The target was a cold-shock protein from Pseudomonadota.

Target sequence: MSTGIVKWFNSTKGYGFIQPDDGSADVFLHISAVERAGMSNIGEGKKVSFDVERGRTGKTAAVNLTAL

Starting binder: SRYYYEIIKNLVNAMKDVIKNASKKKKKDVIDDLRGYVAILYGYDFYKVPFSAEISKKVDKLFAAAAKDDIDYDEFDALLDELEAVVEAEEAQ

Predicted complex (target, then binder):
């Protein structure tokens, strides 16, 4: 479980970035994670908790998103 | 298999056009456009079909560059050239 802030989110394109609180690299945020959390959008600066899923090429994306 | 080469080249060209016309737009709009295109590439690799190792590395660099609060257009354009070169080299094999 990690925490951070939503740095940028474009609901039309369905993607954004989370800036982790620990200073690690920004984490990709797909709209499906926002929708699974019961939201249709999420604002810049919103505090969140999340887990990191790793893809086949080592890229990361946020899962289990919760607004804080 | 290799059909993502055209997709990548089209997105590279779109981003180069955004940079070429950046002086005619608000900075926020330029940044939003570049971030959106990079997110499409990153998401394609993550959710649809993983790119080759070399292409994936270039996309990671673009993702990091796009995440900056103030995108350096010269740096971004150079990364786009690198990505395009790798794509063209793989396509020619």
């Amino acid at each position: 479980m990690s925490t951070g802030i939503v740095k940028w989110f474009n609901s039309t394109k369905g993607y954004g970035f989370i800036q982790p609180d620990d200073g690690s690299a920004d984490v990709f945020l797909h709209i499906s994670a926002v929708e699974r959390a019961g939201m249709s959008n999420i604002g810049e600066g919103k505090k969140v908790s999340f887990d990191v899923e790793r893809g086949r090429t080592g890229k990361t994306a946020a899962v289990n998103l919760t607004a804080l | 298999s290799r059909y993502y080469y055209e997709i990548i080249k089209n997105l590279v060209n779109a981003m180069k056009d955004v940079i070429k016309n950046a002086s005619k737009k608000k900075k926020k709009d330029v940044i939003d456009d570049l971030r959106g295109y990079v997110a499409i590439l990153y998401g394609y690799d993550f959710y649809k079909v993983p790119f080759s190792a070399e292409i994936s590395k270039k996309v990671d660099k673009l993702f990091a560059a796009a995440a900056k609060d103030d995108i350096d257009y010269d740096e971004f354009d150079a990364l786009l050239d690198e990505l395009e070169a790798v794509v063209e080299a793989e396509e020619a094999q």

All structures and binding outcomes here were predicted, not measured.

The first mutant changed binder isoleucine 40 to alanine, and predicted binding improved. Both side chains, on helix 2, only grazed target Tyr15, so the contacts did not explain the gain. This mutant became the running best.

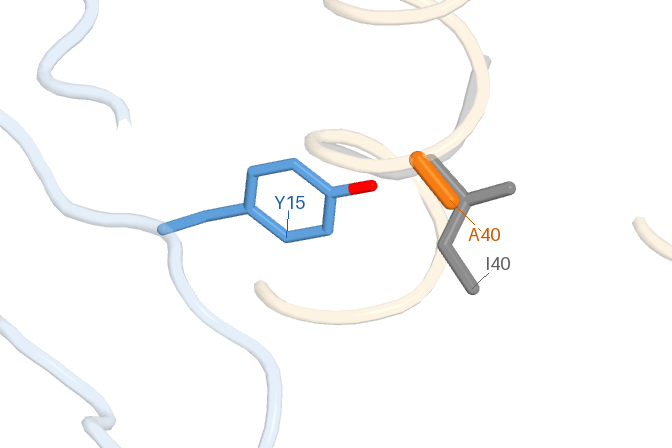
Isoleucine 40 to alanine beside target Tyr15, with the old side chain gray, the new one orange and the target blue. Dashes in these pictures mark polar contacts in a single prediction; a bond that most other predictions lack is treated as absent in the text.

Predicted binding after valine 12 to alanine: greatly reduced. Neither residue, on helix 1, made steady contact with the target, yet binder Asp32 lost its hydrogen bond to target Trp8 and other contacts rearranged. Valine may have supported the binder's own fold.

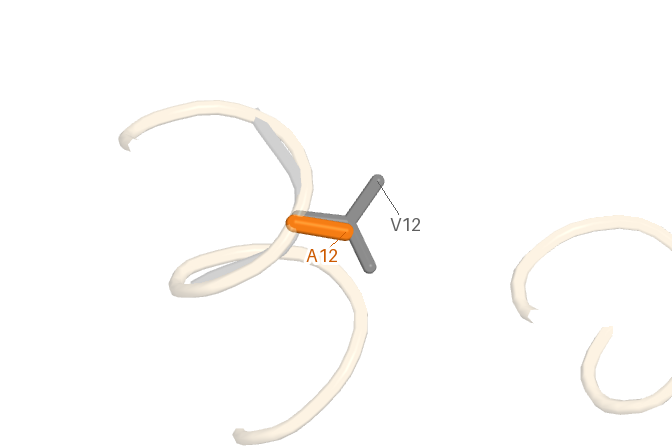
Valine 12 to alanine, with the old binder laid onto the new pose and no target residue nearby.

Versus the running best, the mutant with arginine 35 to asparagine and aspartate 60 to threonine was predicted to bind far more weakly. Binder Arg35 had rested against target Trp8 and Phe17, and binder Asp60 had formed a salt bridge with target Lys59. The mutant could not be placed reliably, and neither mutation could be blamed alone.

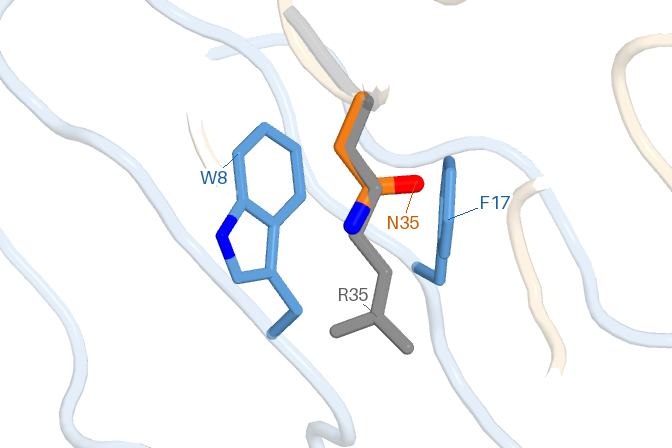
Arginine 35 to asparagine, laid onto the earlier pose, with target Trp8 and Phe17.

If aspartate 45 were changed to tyrosine, binding was expected to be badly compromised. This helix 2 aspartate had hydrogen-bonded to target Thr57 and paired with target Lys59. No dependable complex emerged, perhaps because a bulky, neutral ring could not replace a compact acid.

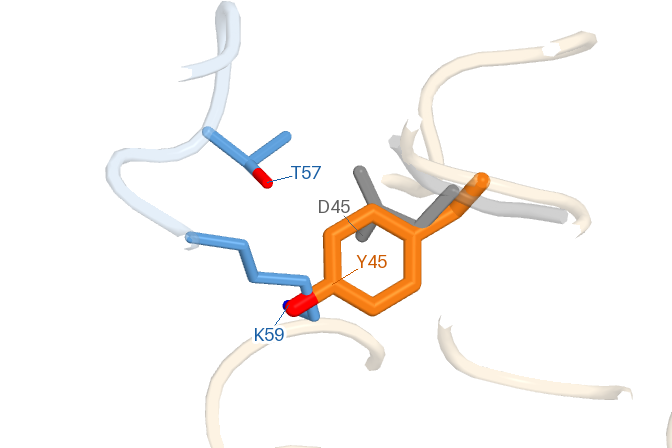
Aspartate 45 to tyrosine, laid onto the earlier pose, with target Thr57 and Lys59.

The takeaway for aspartate 60 to tryptophan: predicted binding deteriorated sharply. The mutation removed the helix 3 charge that had paired with target Lys59, and the binder's placement became uncertain. The lost salt bridge, the added bulk or both may have been responsible.

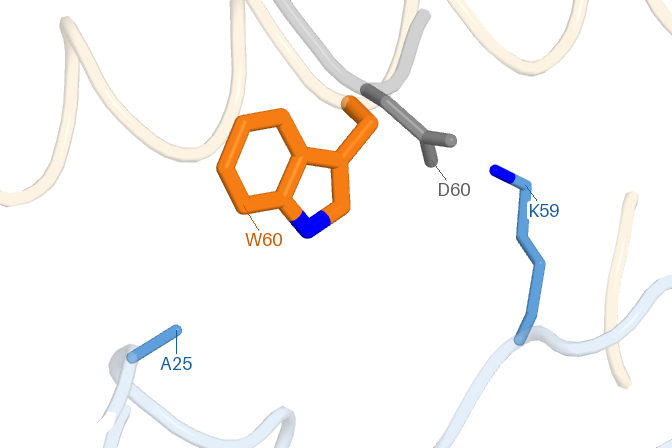
Aspartate 60 to tryptophan, with target Ala25 and Lys59.

Modelled binding after phenylalanine 63 to leucine: reduced. From helix 3, the ring had touched target Phe17, Asp26 and Phe28, whereas leucine reached only Phe17. The smaller side chain probably covered this aromatic patch less well.

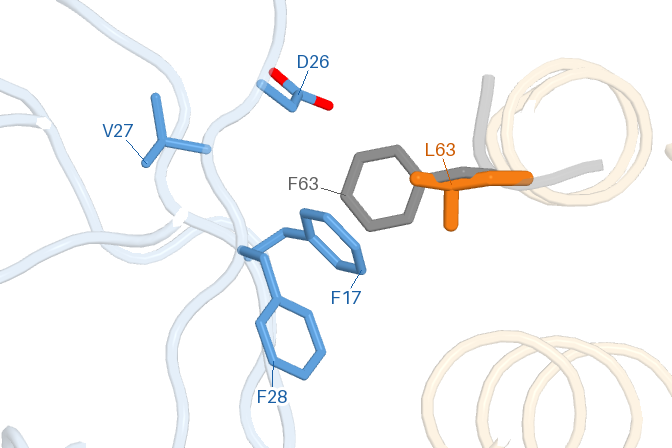
Phenylalanine 63 to leucine, with target Phe17, Asp26, Val27 and Phe28.

Versus the running best, the alanine 67 to threonine mutant was predicted to be much the stronger binder, and it was carried forward. This helix 3 position kept its backbone hydrogen bond to target Lys7 and its contacts with target Phe17 and Asp26. The gain may have arisen elsewhere: binder Asp32 added a hydrogen bond to target Asn10, binder Asp33 paired with target Lys13, and binder Ala40 settled against target Tyr15, although binder Phe63 left target Phe17.

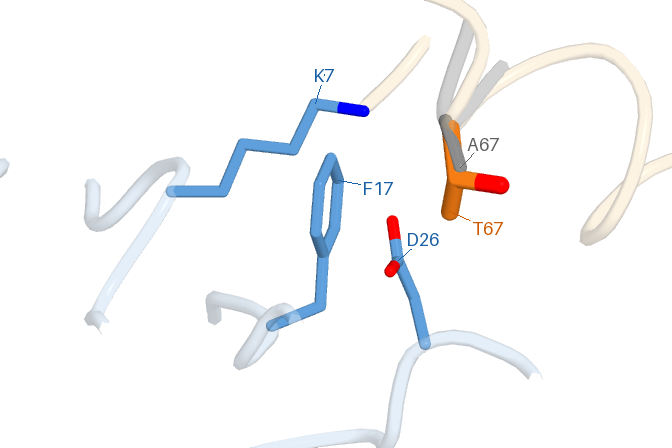
Alanine 67 to threonine, with target Lys7, Phe17 and Asp26.

With aspartate 33 to leucine and phenylalanine 63 to tyrosine, binding was expected to suffer severely. The tyrosine hydrogen-bonded to the target backbone at Asp26 and Phe28. On helix 2, however, leucine gave up the salt bridge to target Lys13, and binder Asp32 lost its bond to target Asn10. The new bonds apparently did not compensate, though the two mutations' effects could not be separated.

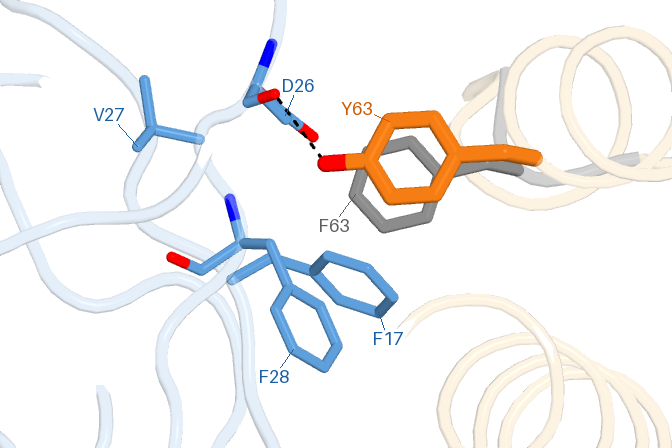
Phenylalanine 63 to tyrosine, with target Phe17, Asp26, Val27 and Phe28.

The takeaway for aspartate 32 to valine: computed binding fell steeply. Valine still touched target Trp8 from helix 2, but its side chain could not accept the hydrogen bonds from target Trp8 and Asn10. Nonpolar contact alone seemed insufficient here.

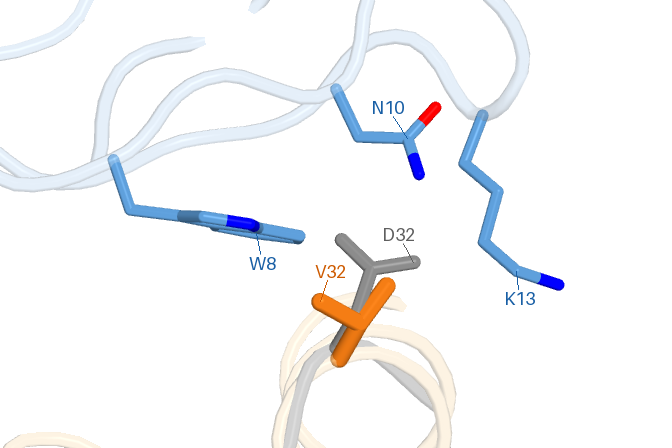
Aspartate 32 to valine, with target Trp8, Asn10 and Lys13.

Predicted binding after aspartate 33 to glutamate: about unchanged, so aspartate stayed. The longer acid only brushed target Lys13, suggesting that the salt bridge it gave up mattered little.

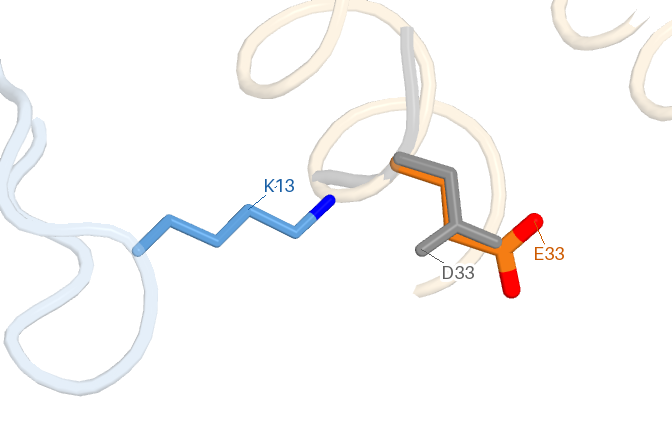
Aspartate 33 to glutamate, with target Lys13.

Versus the running best, the valine 59 to tyrosine mutant was modelled as a far weaker binder. The helix 3 valine had lain against target Lys59, and the mutant had no reliable placement. A large ring may have crowded the binder residues gathered around that lysine.

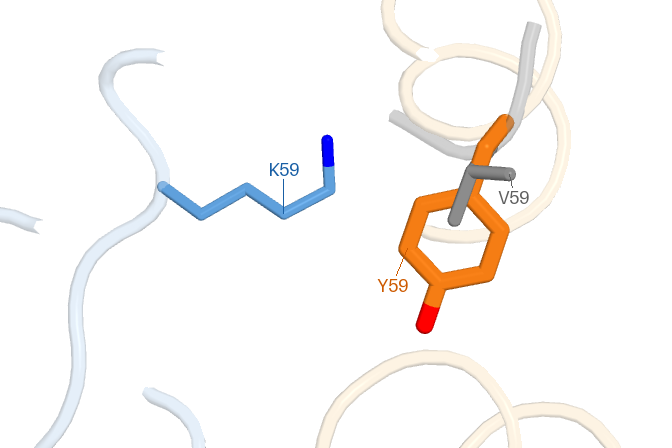
Valine 59 to tyrosine, laid onto the earlier pose, with target Lys59.

If aspartate 45 to serine and phenylalanine 63 to methionine were combined, binding was expected to be heavily compromised. Methionine touched target Phe17 and Phe28, and the serine made a backbone hydrogen bond to target Thr57, but this position's salt bridge to target Lys59 was gone. The missing charge was a plausible cause, though it was not tested alone.

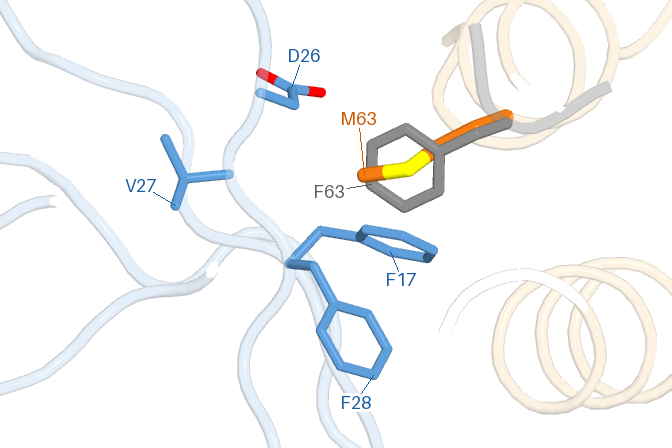
Phenylalanine 63 to methionine, with target Phe17, Asp26, Val27 and Phe28.

The takeaway for threonine 67 to tryptophan: predicted binding worsened greatly. Tryptophan touched target Tyr15 and Phe17 but lost the backbone bond to target Lys7. The binder shifted, presumably to accommodate the ring, and its Asp32 lost the hydrogen bonds to target Trp8 and Asn10.

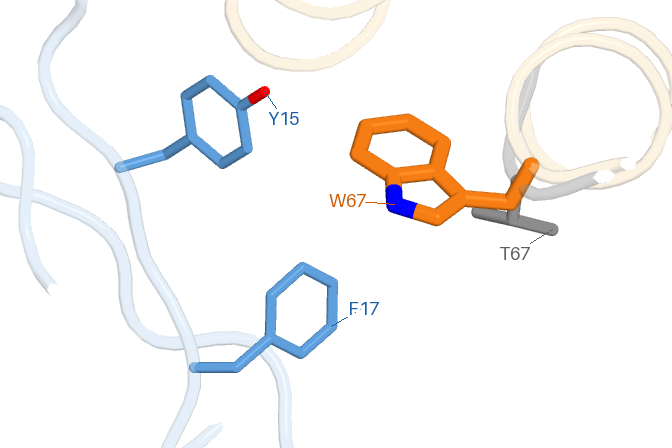
Threonine 67 to tryptophan, with target Tyr15 and Phe17 and the old binder laid onto the new pose.

Computed binding after glycine 36 to isoleucine and aspartate 45 to histidine: much reduced. Isoleucine made firmer contact from helix 2 with target Trp8 and Lys13. Histidine stayed against target Thr57 and Lys59 but lacked the aspartate's hydrogen bond and salt bridge. The loss matched the other replacements of binder Asp45, although isoleucine may have contributed.

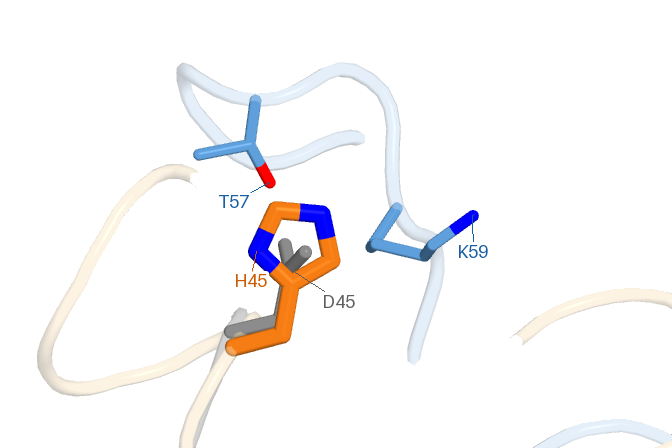
Aspartate 45 to histidine, with target Thr57 and Lys59.

Versus the running best, the mutant with glycine 36 to valine and threonine 67 to valine was the stronger predicted binder, and both mutations were kept. Where glycine had only skimmed the surface, binder Val36 nestled among target Trp8, Asn10, Lys13 and Tyr15. Binder Val67, similar in shape to threonine, preserved its contacts, while binder Asp33 lost its salt bridge. Filling the space at position 36 was a likely benefit, but neither mutation was tested separately.

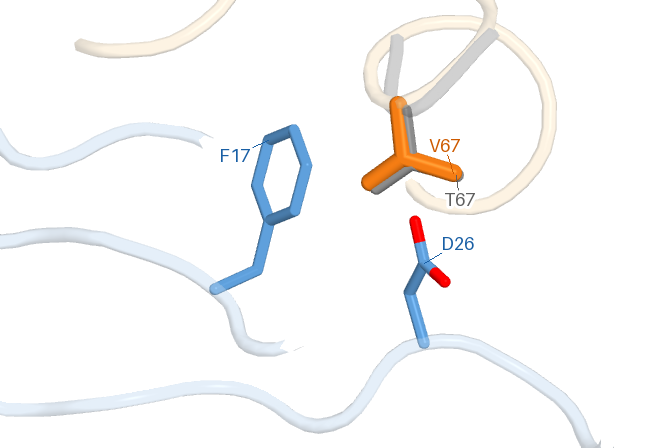
Threonine 67 to valine, with target Phe17 and Asp26.

If arginine 35 were changed to leucine, binding was expected to drop sharply. Arginine had stretched from helix 2 across target Trp8 and Phe17, whereas leucine made no lasting contact, and binder Asp32 and Val36 lost interactions with target Trp8. Arginine's long chain and flat, positive tip probably suited these aromatic rings.

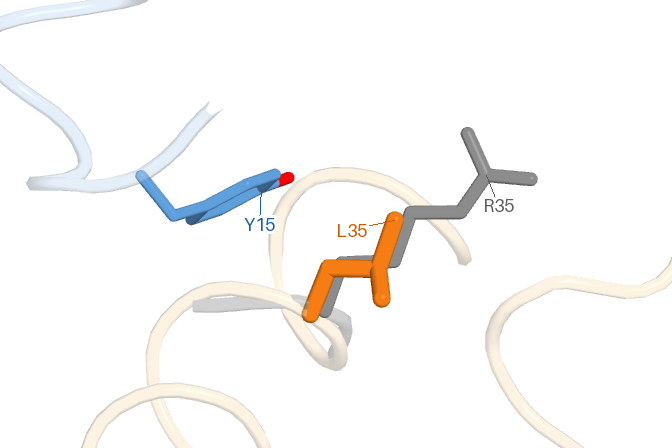
Arginine 35 to leucine, with target Tyr15 and the old binder laid onto the new pose.

The takeaway for alanine 40 to leucine: predicted binding held steady, and alanine was retained. Leucine also leaned on target Tyr15. Binder Val36 lost contact with that ring while binder Ala39 reached target Phe28, possibly an even trade.

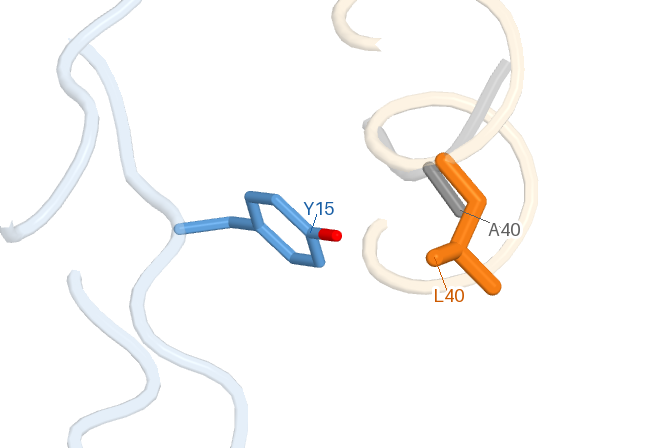
Alanine 40 to leucine, with target Tyr15.

Modelled binding after aspartate 32 to glutamate and alanine 40 to methionine: essentially unchanged, and neither was kept. Glutamate preserved the hydrogen bonds to target Trp8 and Asn10, suggesting that either acid could serve. Methionine touched target Tyr15, while binder Val36 again lost that contact.

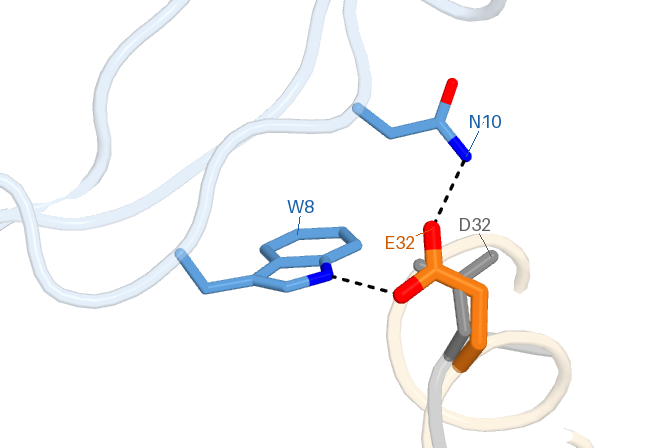
Aspartate 32 to glutamate, with target Trp8 and Asn10.

The best design overall carried glycine 36 to valine, isoleucine 40 to alanine and alanine 67 to valine. It had a confidently modelled interface and was predicted to bind far better than the start.

Final binder: SRYYYEIIKNLVNAMKDVIKNASKKKKKDVIDDLRVYVAALYGYDFYKVPFSAEISKKVDKLFAAAVKDDIDYDEFDALLDELEAVVEAEEAQ

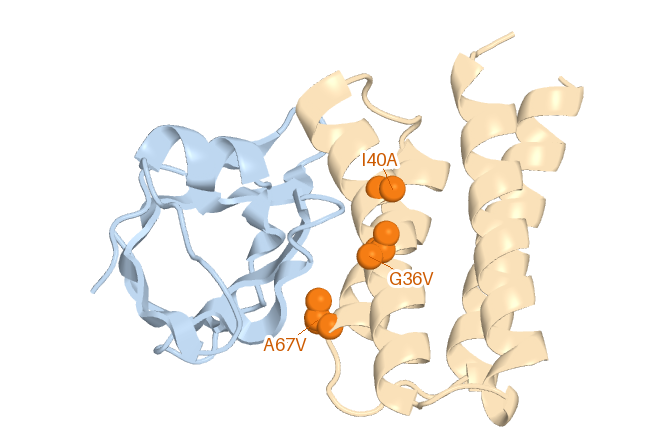
The final complex, with the target pale blue, the binder pale orange and side chains that differ from the start as orange spheres.

The predictions favored a binder that surrounded target Lys59 with acids at binder positions 45 and 60 and a compact valine at 59. Binder Tyr42, Phe46 and Ser56 also contacted that lysine but were never varied. Across the target's aromatic surface, they favored an acid at binder position 32 for hydrogen bonding, arginine at 35 and phenylalanine at 63. Small branched side chains suited position 67 (threonine or valine) and apparently 36 (valine). Binder position 40 did better with alanine than isoleucine, and later tolerated leucine or methionine.

The predictions argued against removing the binder's acids at 32, 45 or 60, replacing its Arg35, putting large rings at 59 or 67, and trimming its Val12, even though that residue made no steady contact with the target.